# Fitting a minibinder to a charged surface of TniQ

How can a small protein grip a surface rich in arginine, lysine and glutamine? Such side chains are flexible and well solvated, so a binder must repay the loss of their water with matching charges, hydrogen bonds and close packing. The target here is TniQ from Cupriavidus, and the binder is a 74-residue helical protein.

Target sequence: MQHEPCCPEGVRPWPVAPRPFDDEAFGGWLGRLAARYQISVEQLWQIGGLGAYPALTNAGWLPFPPMNEQALCRLACLTHVGIQRLEALQTPTAWVSDRDQLPYCFECLLLNPVDVSSPRWKRDWLDPRTAVCQVPGHRMNTLAPCRLRICRNLTAVLWKVRKRQRRSS

Starting binder: NLSIIFIEIILIMFGPDIDDLIEYFEERAKQQKKDIKKFPDDDEDKEDKEEGKELLKDYIEALEYLKKLKKKEQ

Backbone model:
Amino acid sequence: MQHEPCCPEGVRPWPVAPRPFDDEAFGGWLGRLAARYQISVEQLWQIGGLGAYPALTNAGWLPFPPMNEQALCRLACLTHVGIQRLEALQTPTAWVSDRDQLPYCFECLLLNPVDVSSPRWKRDWLDPRTAVCQVPGHRMNTLAPCRLRICRNLTAVLWKVRKRQRRSS
Amino acid sequence: NLSIIFIEIILIMFGPDIDDLIEYFEERAKQQKKDIKKFPDDDEDKEDKEEGKELLKDYIEALEYLKKLKKKEQ
């Protein structure tokens, strides 16, 4: 049986940690977590003691690179999320490097009636081979990494995305 | 908005080497300077460029504070 806790001794879980959605991008989930505390993903990382924060040259925190096992175990303890679930959320390394645009579907992100109260960045949007969102069948919207890097958390990203959509209409 | 109090909390609670924090904020400031140049000076990007400049100022202030703390440790 593999029910051993991976929590280092003395780690206290965060008082509020929203659960990741099954289809959520890991970096997007970190962005939602940080938003709950009104801090940046960078600050969340530092407060969690999760080690070296990944370089912004990997297009910022949304295409968050895969974590090492020690950091992932610590995050699992801090959030009460099972390590296997966090492993499943990791963004493949091939999806992270050399990104000059961050794809999203505006309709799924902000207009999906089923999930309107909990907007989330979908993991599959980060796959470079995906040019079209399956539902609604439209080409992906894009966000430049330099614009992401000024957004401290997912709430800031949502504001940026809404602003850009109004301009485009 | 980086706060001096927040930096002090990180140092007390997690004990990172002050040199590691300096390196971290140096890399962040370096990237932010590059990003600011990517925003055109047009009306569409003006707000984002100003947000970027404010973030850079926060990183520089954090660096100045950390360097003063390191100097006092001697």

All structures and outcomes here are computed predictions, untested by experiment. Every replacement is in the binder, and each mutant is compared with the template, the best design so far.

## Mutant 1

Leu2 grazes the target's Gln43, Phe6 packs against its Gln43 and Ile47, and Leu21 has no steady partner. Are Leu2Tyr, Phe6Met and Leu21Ala together a gain, a loss or a wash?

A large predicted loss, with no reliable bound arrangement. Removing the Phe6 ring may cost packing, but the replacements cannot be judged separately.

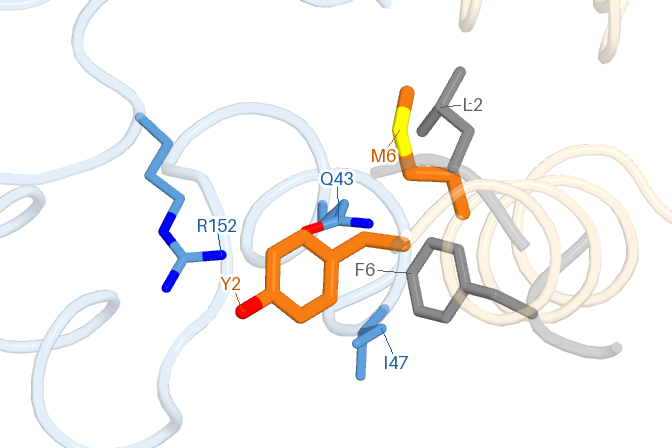
Phe6Met and Leu2Tyr laid onto the template's pose near the target's Gln43, Ile47 and Arg152, with old side chains gray, new ones orange and target residues blue. The close-ups each come from a single predicted structure, whose polar contacts are dashed; some don't hold up in repeat predictions, and the text doesn't count them.

## Mutant 2

Leu2 and Gln32 only brush the target's Gln43 and Ile150, respectively. Would Leu2His with Gln32Ile strengthen the grip?

No, the predicted grip is far weaker, and the binder's placement becomes uncertain. Such faint contacts do not explain why.

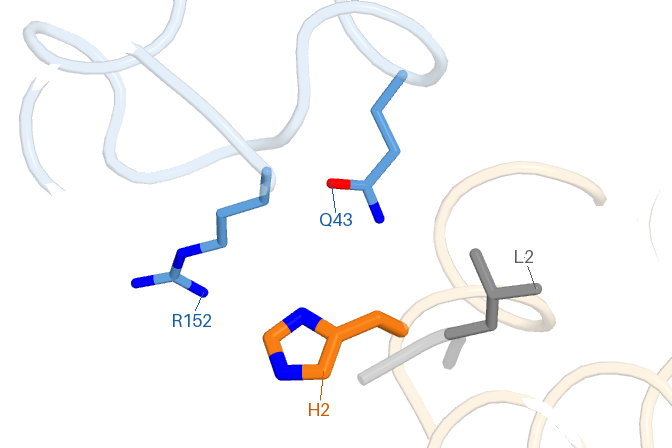
Leu2His laid onto the template's pose near the target's Gln43 and Arg152.

## Mutant 3

On helix 2, Arg28 forms a salt bridge with the target's Glu42 and touches its Leu56, while Gln31 rests against its Arg149. Do Arg28Tyr and Gln31Asp weaken or strengthen binding?

They greatly weaken predicted binding, leaving no dependable pose. Tyrosine cannot supply the charge that pairs with Glu42, a plausible contributor.

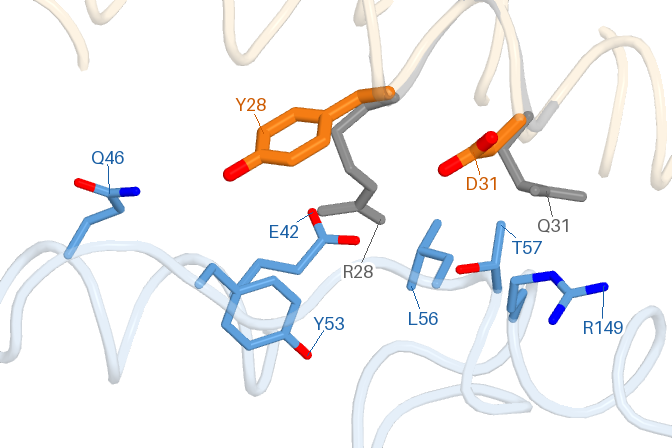
Arg28Tyr and Gln31Asp laid onto the template's pose near the target's Glu42, Leu56 and Arg149.

## Mutant 4

What happens to affinity when Leu2Lys alone alters the loop residue that skims the target's Gln43?

Predicted affinity falls sharply, and no convincing complex emerges. Every mutant at position 2 fares badly, though leucine's light contact offers no clear reason.

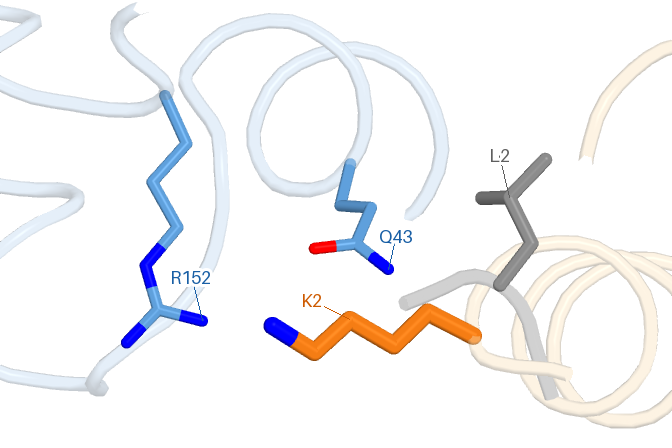
Leu2Lys laid onto the template's pose near the target's Gln43 and Arg152.

## Mutant 5

Leu21 lacks a steady partner, while Glu44 and Glu51 on helix 3 pair with the target's Arg167 and Lys160. Are Leu21Ala, Glu44Asp and Glu51Asp a gain, a loss or a wash?

A heavy predicted loss, without a settled pose. Aspartate keeps the charge but is one carbon shorter, so it may not reach these partners.

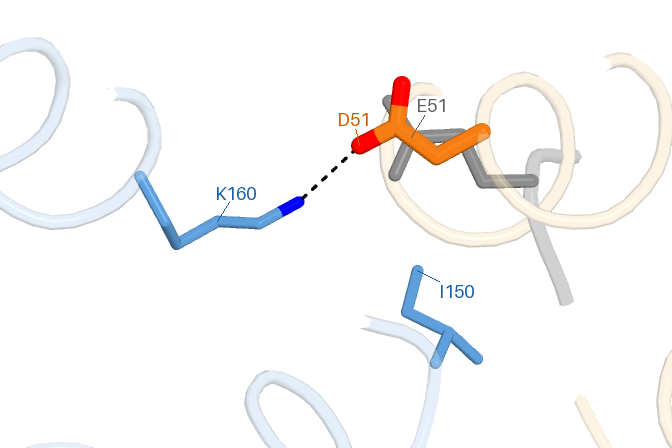
Glu51Asp near the target's Ile150 and Lys160.

## Mutant 6

Phe6 lies against the target's Gln43 and Ile47, and Gln31 against its Arg149. Would Phe6Val with Gln31Met tighten the hold?

No, the modelled hold is much weaker and the docking unreliable. Valine may cover too little of Ile47, although Gln31Met could also contribute.

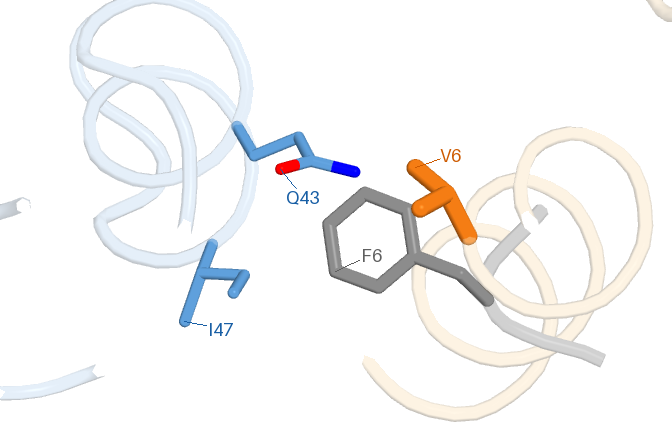
Phe6Val laid onto the template's pose near the target's Gln43 and Ile47.

## Mutant 7

Phe6 covers the target's Gln43 and Ile47, Phe39 meets its Cys146 and Arg147, and Glu51 pairs with its Lys160. Do Phe6Val, Phe39Val and Glu51Asp weaken or strengthen the grip?

They weaken the predicted grip severely, and the binder finds no clear seat. All three side chains shrink, probably leaving gaps.

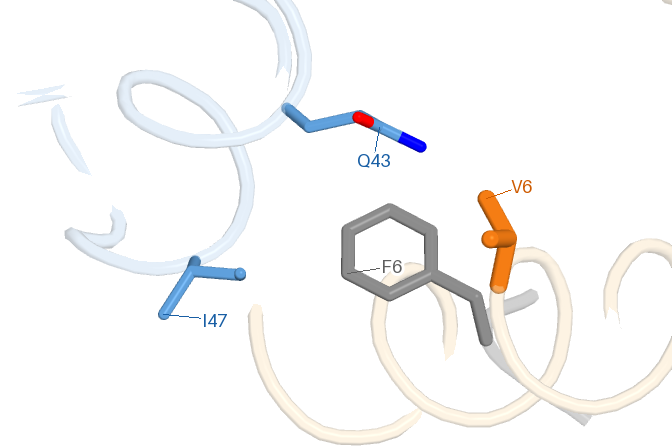
Phe6Val laid onto the template's pose near the target's Gln43 and Ile47.

## Mutant 8

Tyr24, on helix 2, packs against the target's Tyr53. What happens to affinity with Tyr24His?

Predicted affinity rises, and this mutant becomes the template. His24 still touches Tyr53, and now also packs against and hydrogen-bonds to the target's Glu42. The smaller ring probably places a donor nitrogen well for that carboxylate.

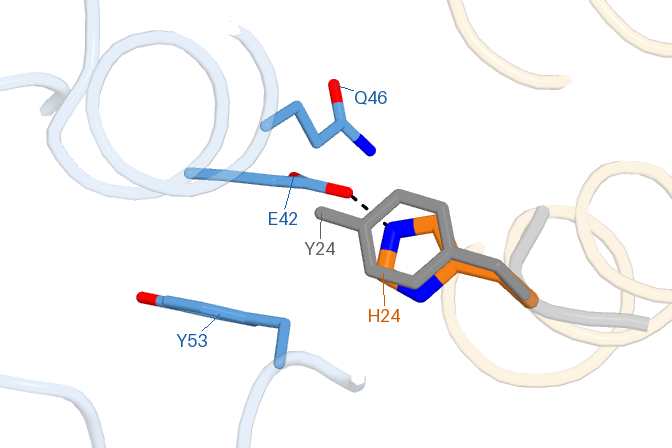
Tyr24His near the target's Glu42, Gln46 and Tyr53.

## Mutant 9

Asp35 touches the target's Cys146 and pairs with its Arg149. Asp48 bridges its Arg147 and Lys160 and touches its Ile150. Are Asp35Ala and Asp48Glu a gain, a loss or a wash?

A major predicted loss, with no trustworthy pose. Alanine cannot form a salt bridge, and the longer glutamate may misplace its charge.

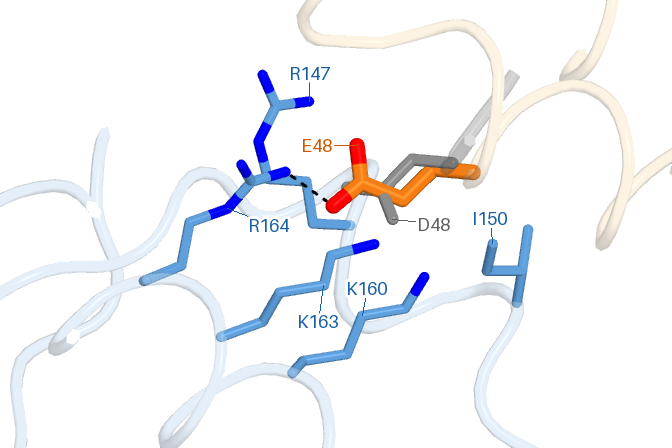
Asp48Glu near the target's Arg147, Ile150, Lys160 and Lys163.

## Mutant 10

Leu21 now grazes the target's Gln46, while Asp35 pairs with its Arg149 and Asp48 with its Arg147 and Lys160. Would Leu21Phe, Asp35Glu and Asp48Asn strengthen binding?

No, predicted binding is far poorer and the complex ill defined. Asparagine keeps aspartate's size but drops its charge, one possible cause among several.

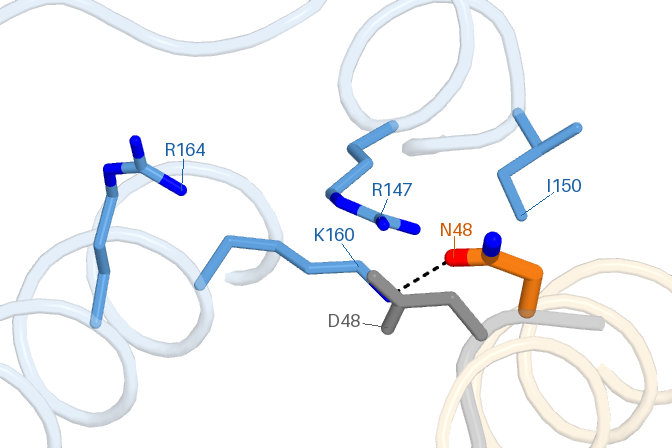
Asp48Asn near the target's Arg147, Ile150 and Lys160.

## Mutant 11

Asp35 and Phe39 both touch the target's Cys146, and meet its Arg149 and Arg147, respectively. Do Asp35Glu and Phe39Ile loosen or tighten the grip?

They loosen the computed grip drastically, leaving the placement in doubt. This patch may need a short acid, a flat ring or both.

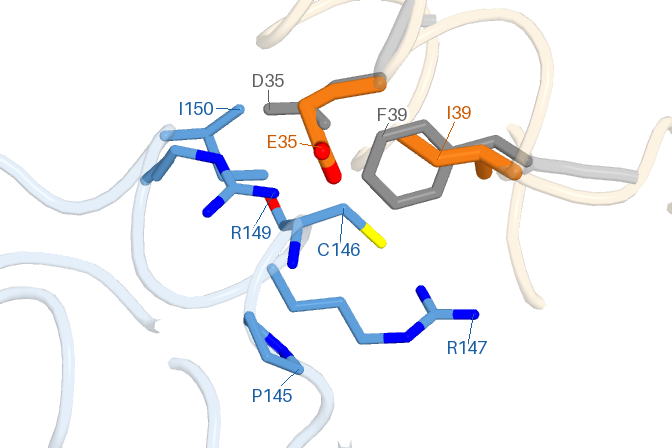
Phe39Ile and Asp35Glu laid onto the template's pose near the target's Cys146, Arg147 and Arg149.

## Mutant 12

Ile9 and the loop residue Pro16 have no steady partners, and Phe25 brushes the target's Glu42 and Gln46. What happens to affinity with Ile9Val, Pro16Tyr and Phe25Tyr?

Predicted affinity rises, and all three enter the template. Tyr16 packs against the target's Gln46 and Gly51 and hydrogen-bonds to their backbone. Tyr25 also hydrogen-bonds to Gln46, while Val9 has no lasting contact. The new tyrosines plausibly help by combining a packing surface with a hydroxyl, though neither is tested alone.

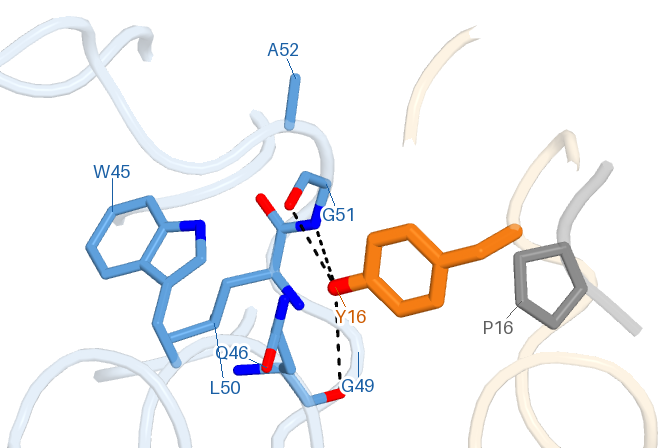
Pro16Tyr near the target's Gln46 and Gly51.

## Mutant 13

His24 engages the target's Glu42 and Tyr53, and Phe39 its Cys146 and Arg147. Are His24Arg and Phe39His a gain, a loss or a wash?

A steep predicted loss, with no credible docking. Arginine may fit poorly where a ring sat, or histidine may be too small and polar at position 39.

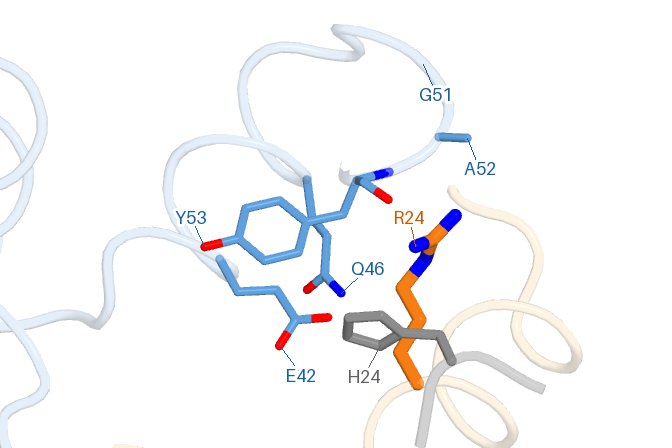
His24Arg near the target's Glu42 and Tyr53.

## Mutant 14

Phe39 rests on the target's Cys146 and Arg147, while Glu51 touches its Ile150 and pairs with its Lys160. Would Phe39Val with Glu51Ala improve the hold?

No, the expected hold is far weaker and the pose unresolved. Losing the ring, the salt bridge or both probably accounts for it.

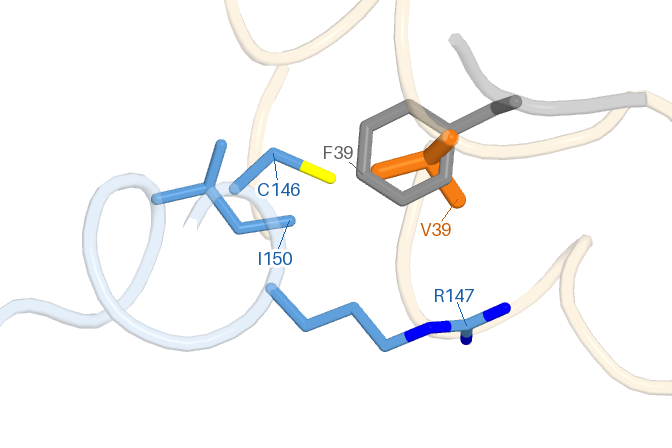
Phe39Val near the target's Cys146, Arg147 and Ile150.

## Mutant 15

Tyr16 engages the target's Gln46 and Gly51, and Asp48 bridges its Arg147, Lys160 and Lys163. Do Tyr16Asn and Asp48Gln weaken or strengthen binding?

They weaken predicted binding greatly, and no firm arrangement remains. Every mutant lacking Asp48 fares badly, suggesting that both charge and length matter, although each carries other replacements.

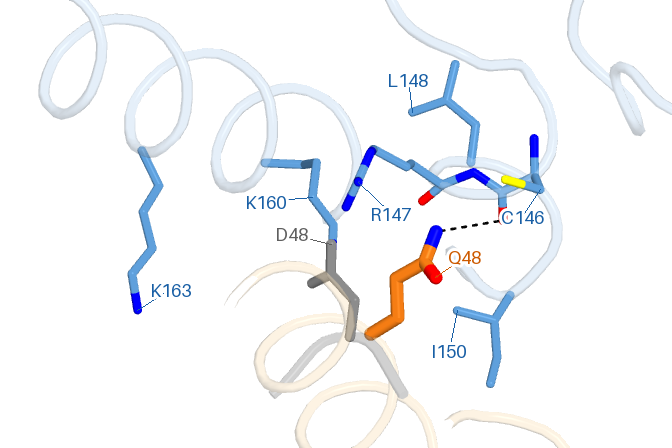
Asp48Gln near the target's Arg147, Lys160 and Lys163.

## Mutant 16

Ile10, on helix 1, packs against the target's Gln46, while the binder's Asp43 has no steady partner. What happens to affinity with Ile10Leu and Asp43Glu?

Predicted affinity rises, and both join the template. Leu10 still meets Gln46, and Glu43 remains unpaired. Arg28 regains packing against the target's Leu56, while Phe14 loses touch with its Gly49 and Tyr16 with its Gly51. These shifts do not clearly explain the gain, but both new residues generally favor helices more than the old ones.

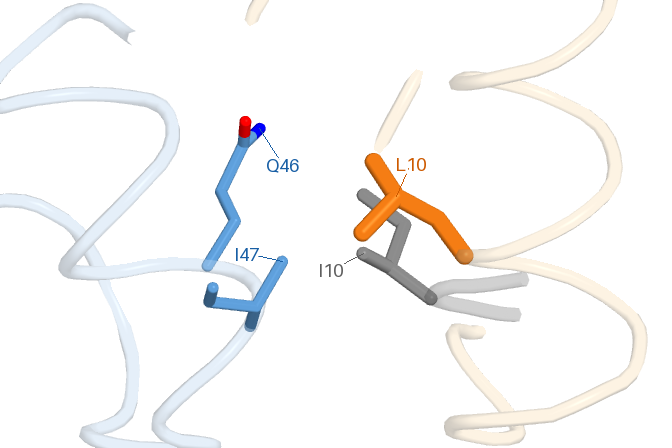
Ile10Leu near the target's Gln46 and Ile47.

## Mutant 17

Glu27 and Glu73 have no steady partners, while Arg28 pairs with the target's Glu42 and touches its Leu56. Are Glu27Ala, Arg28Glu and Glu73Gln a gain, a loss or a wash?

A predicted loss. Glu28 finds a salt bridge with the target's Arg149, and Tyr16 recovers its hydrogen bond to the target's Gly51. However, Glu28 sits near the like-charged Glu42, which also loses a hydrogen bond from the binder's Tyr59. Disrupted pairing at Glu42 probably outweighs the gains.

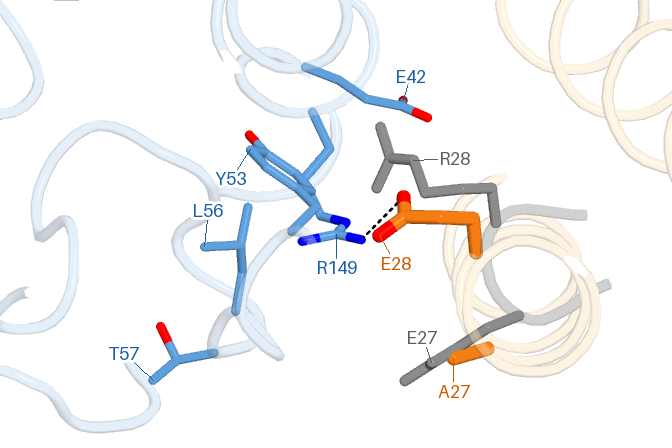
Arg28Glu and Glu27Ala near the target's Glu42, Leu56 and Arg149.

## Mutant 18

Would Arg28Glu alone, at the position that contacts the target's Glu42 and Leu56, strengthen the grip?

No, the predicted grip is far weaker. Glu28 makes no steady contact, and Tyr59 again loses its bond to Glu42. This isolated replacement supports the inference that position 28 needs to complement Glu42.

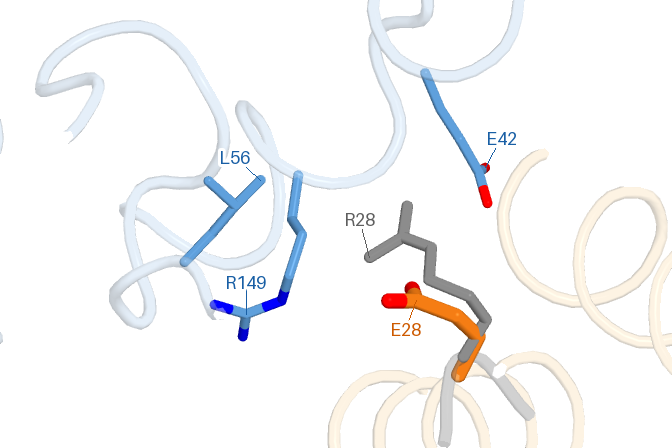
Arg28Glu near the target's Glu42, Leu56 and Arg149.

## The resulting binder

The best design is mutant 16, carrying Ile9Val, Ile10Leu, Pro16Tyr, Tyr24His, Phe25Tyr and Asp43Glu. It is predicted to bind far better than the starting binder, with a confidently modelled interface.

Final binder: NLSIIFIEVLLIMFGYDIDDLIEHYEERAKQQKKDIKKFPDDEEDKEDKEEGKELLKDYIEALEYLKKLKKKEQ

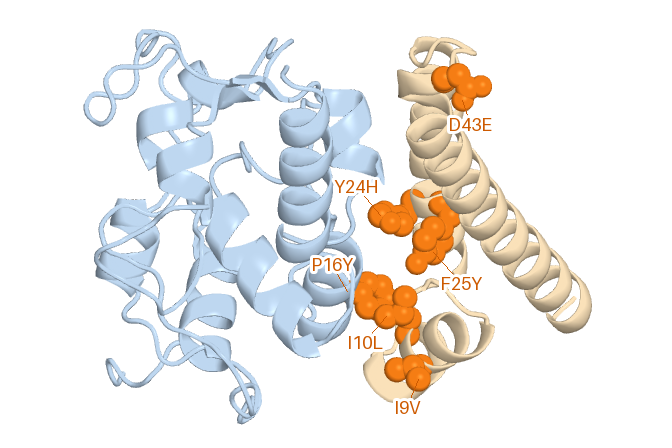
The final complex, with the target pale blue, the binder pale orange and side chains that differ from the start as orange spheres.

## What does this target want?

The predictions favor hydrophobic Phe6, Leu10 and Phe14 against the target's stretch from Gln43 to Ile47, with Tyr16 and Tyr25 hydrogen-bonding to its Gln46. The target's Glu42 suits donors and positive charge, supplied by His24, Arg28 and Tyr59.

The target's basic patch favors acids: Asp35 for its Arg149, and Asp45, Glu47, Asp48 and Glu51 for its Arg147, Lys160 and Lys163. Phe39 and Leu55 add packing against its Cys146 and Ile150, respectively.

The clearest things to avoid are glutamate at binder position 28 and lysine at position 2. The predictions also disfavor replacing Phe6 or Phe39, and resizing or neutralizing the acids at 35, 48 and 51, although that evidence comes only from combined replacements.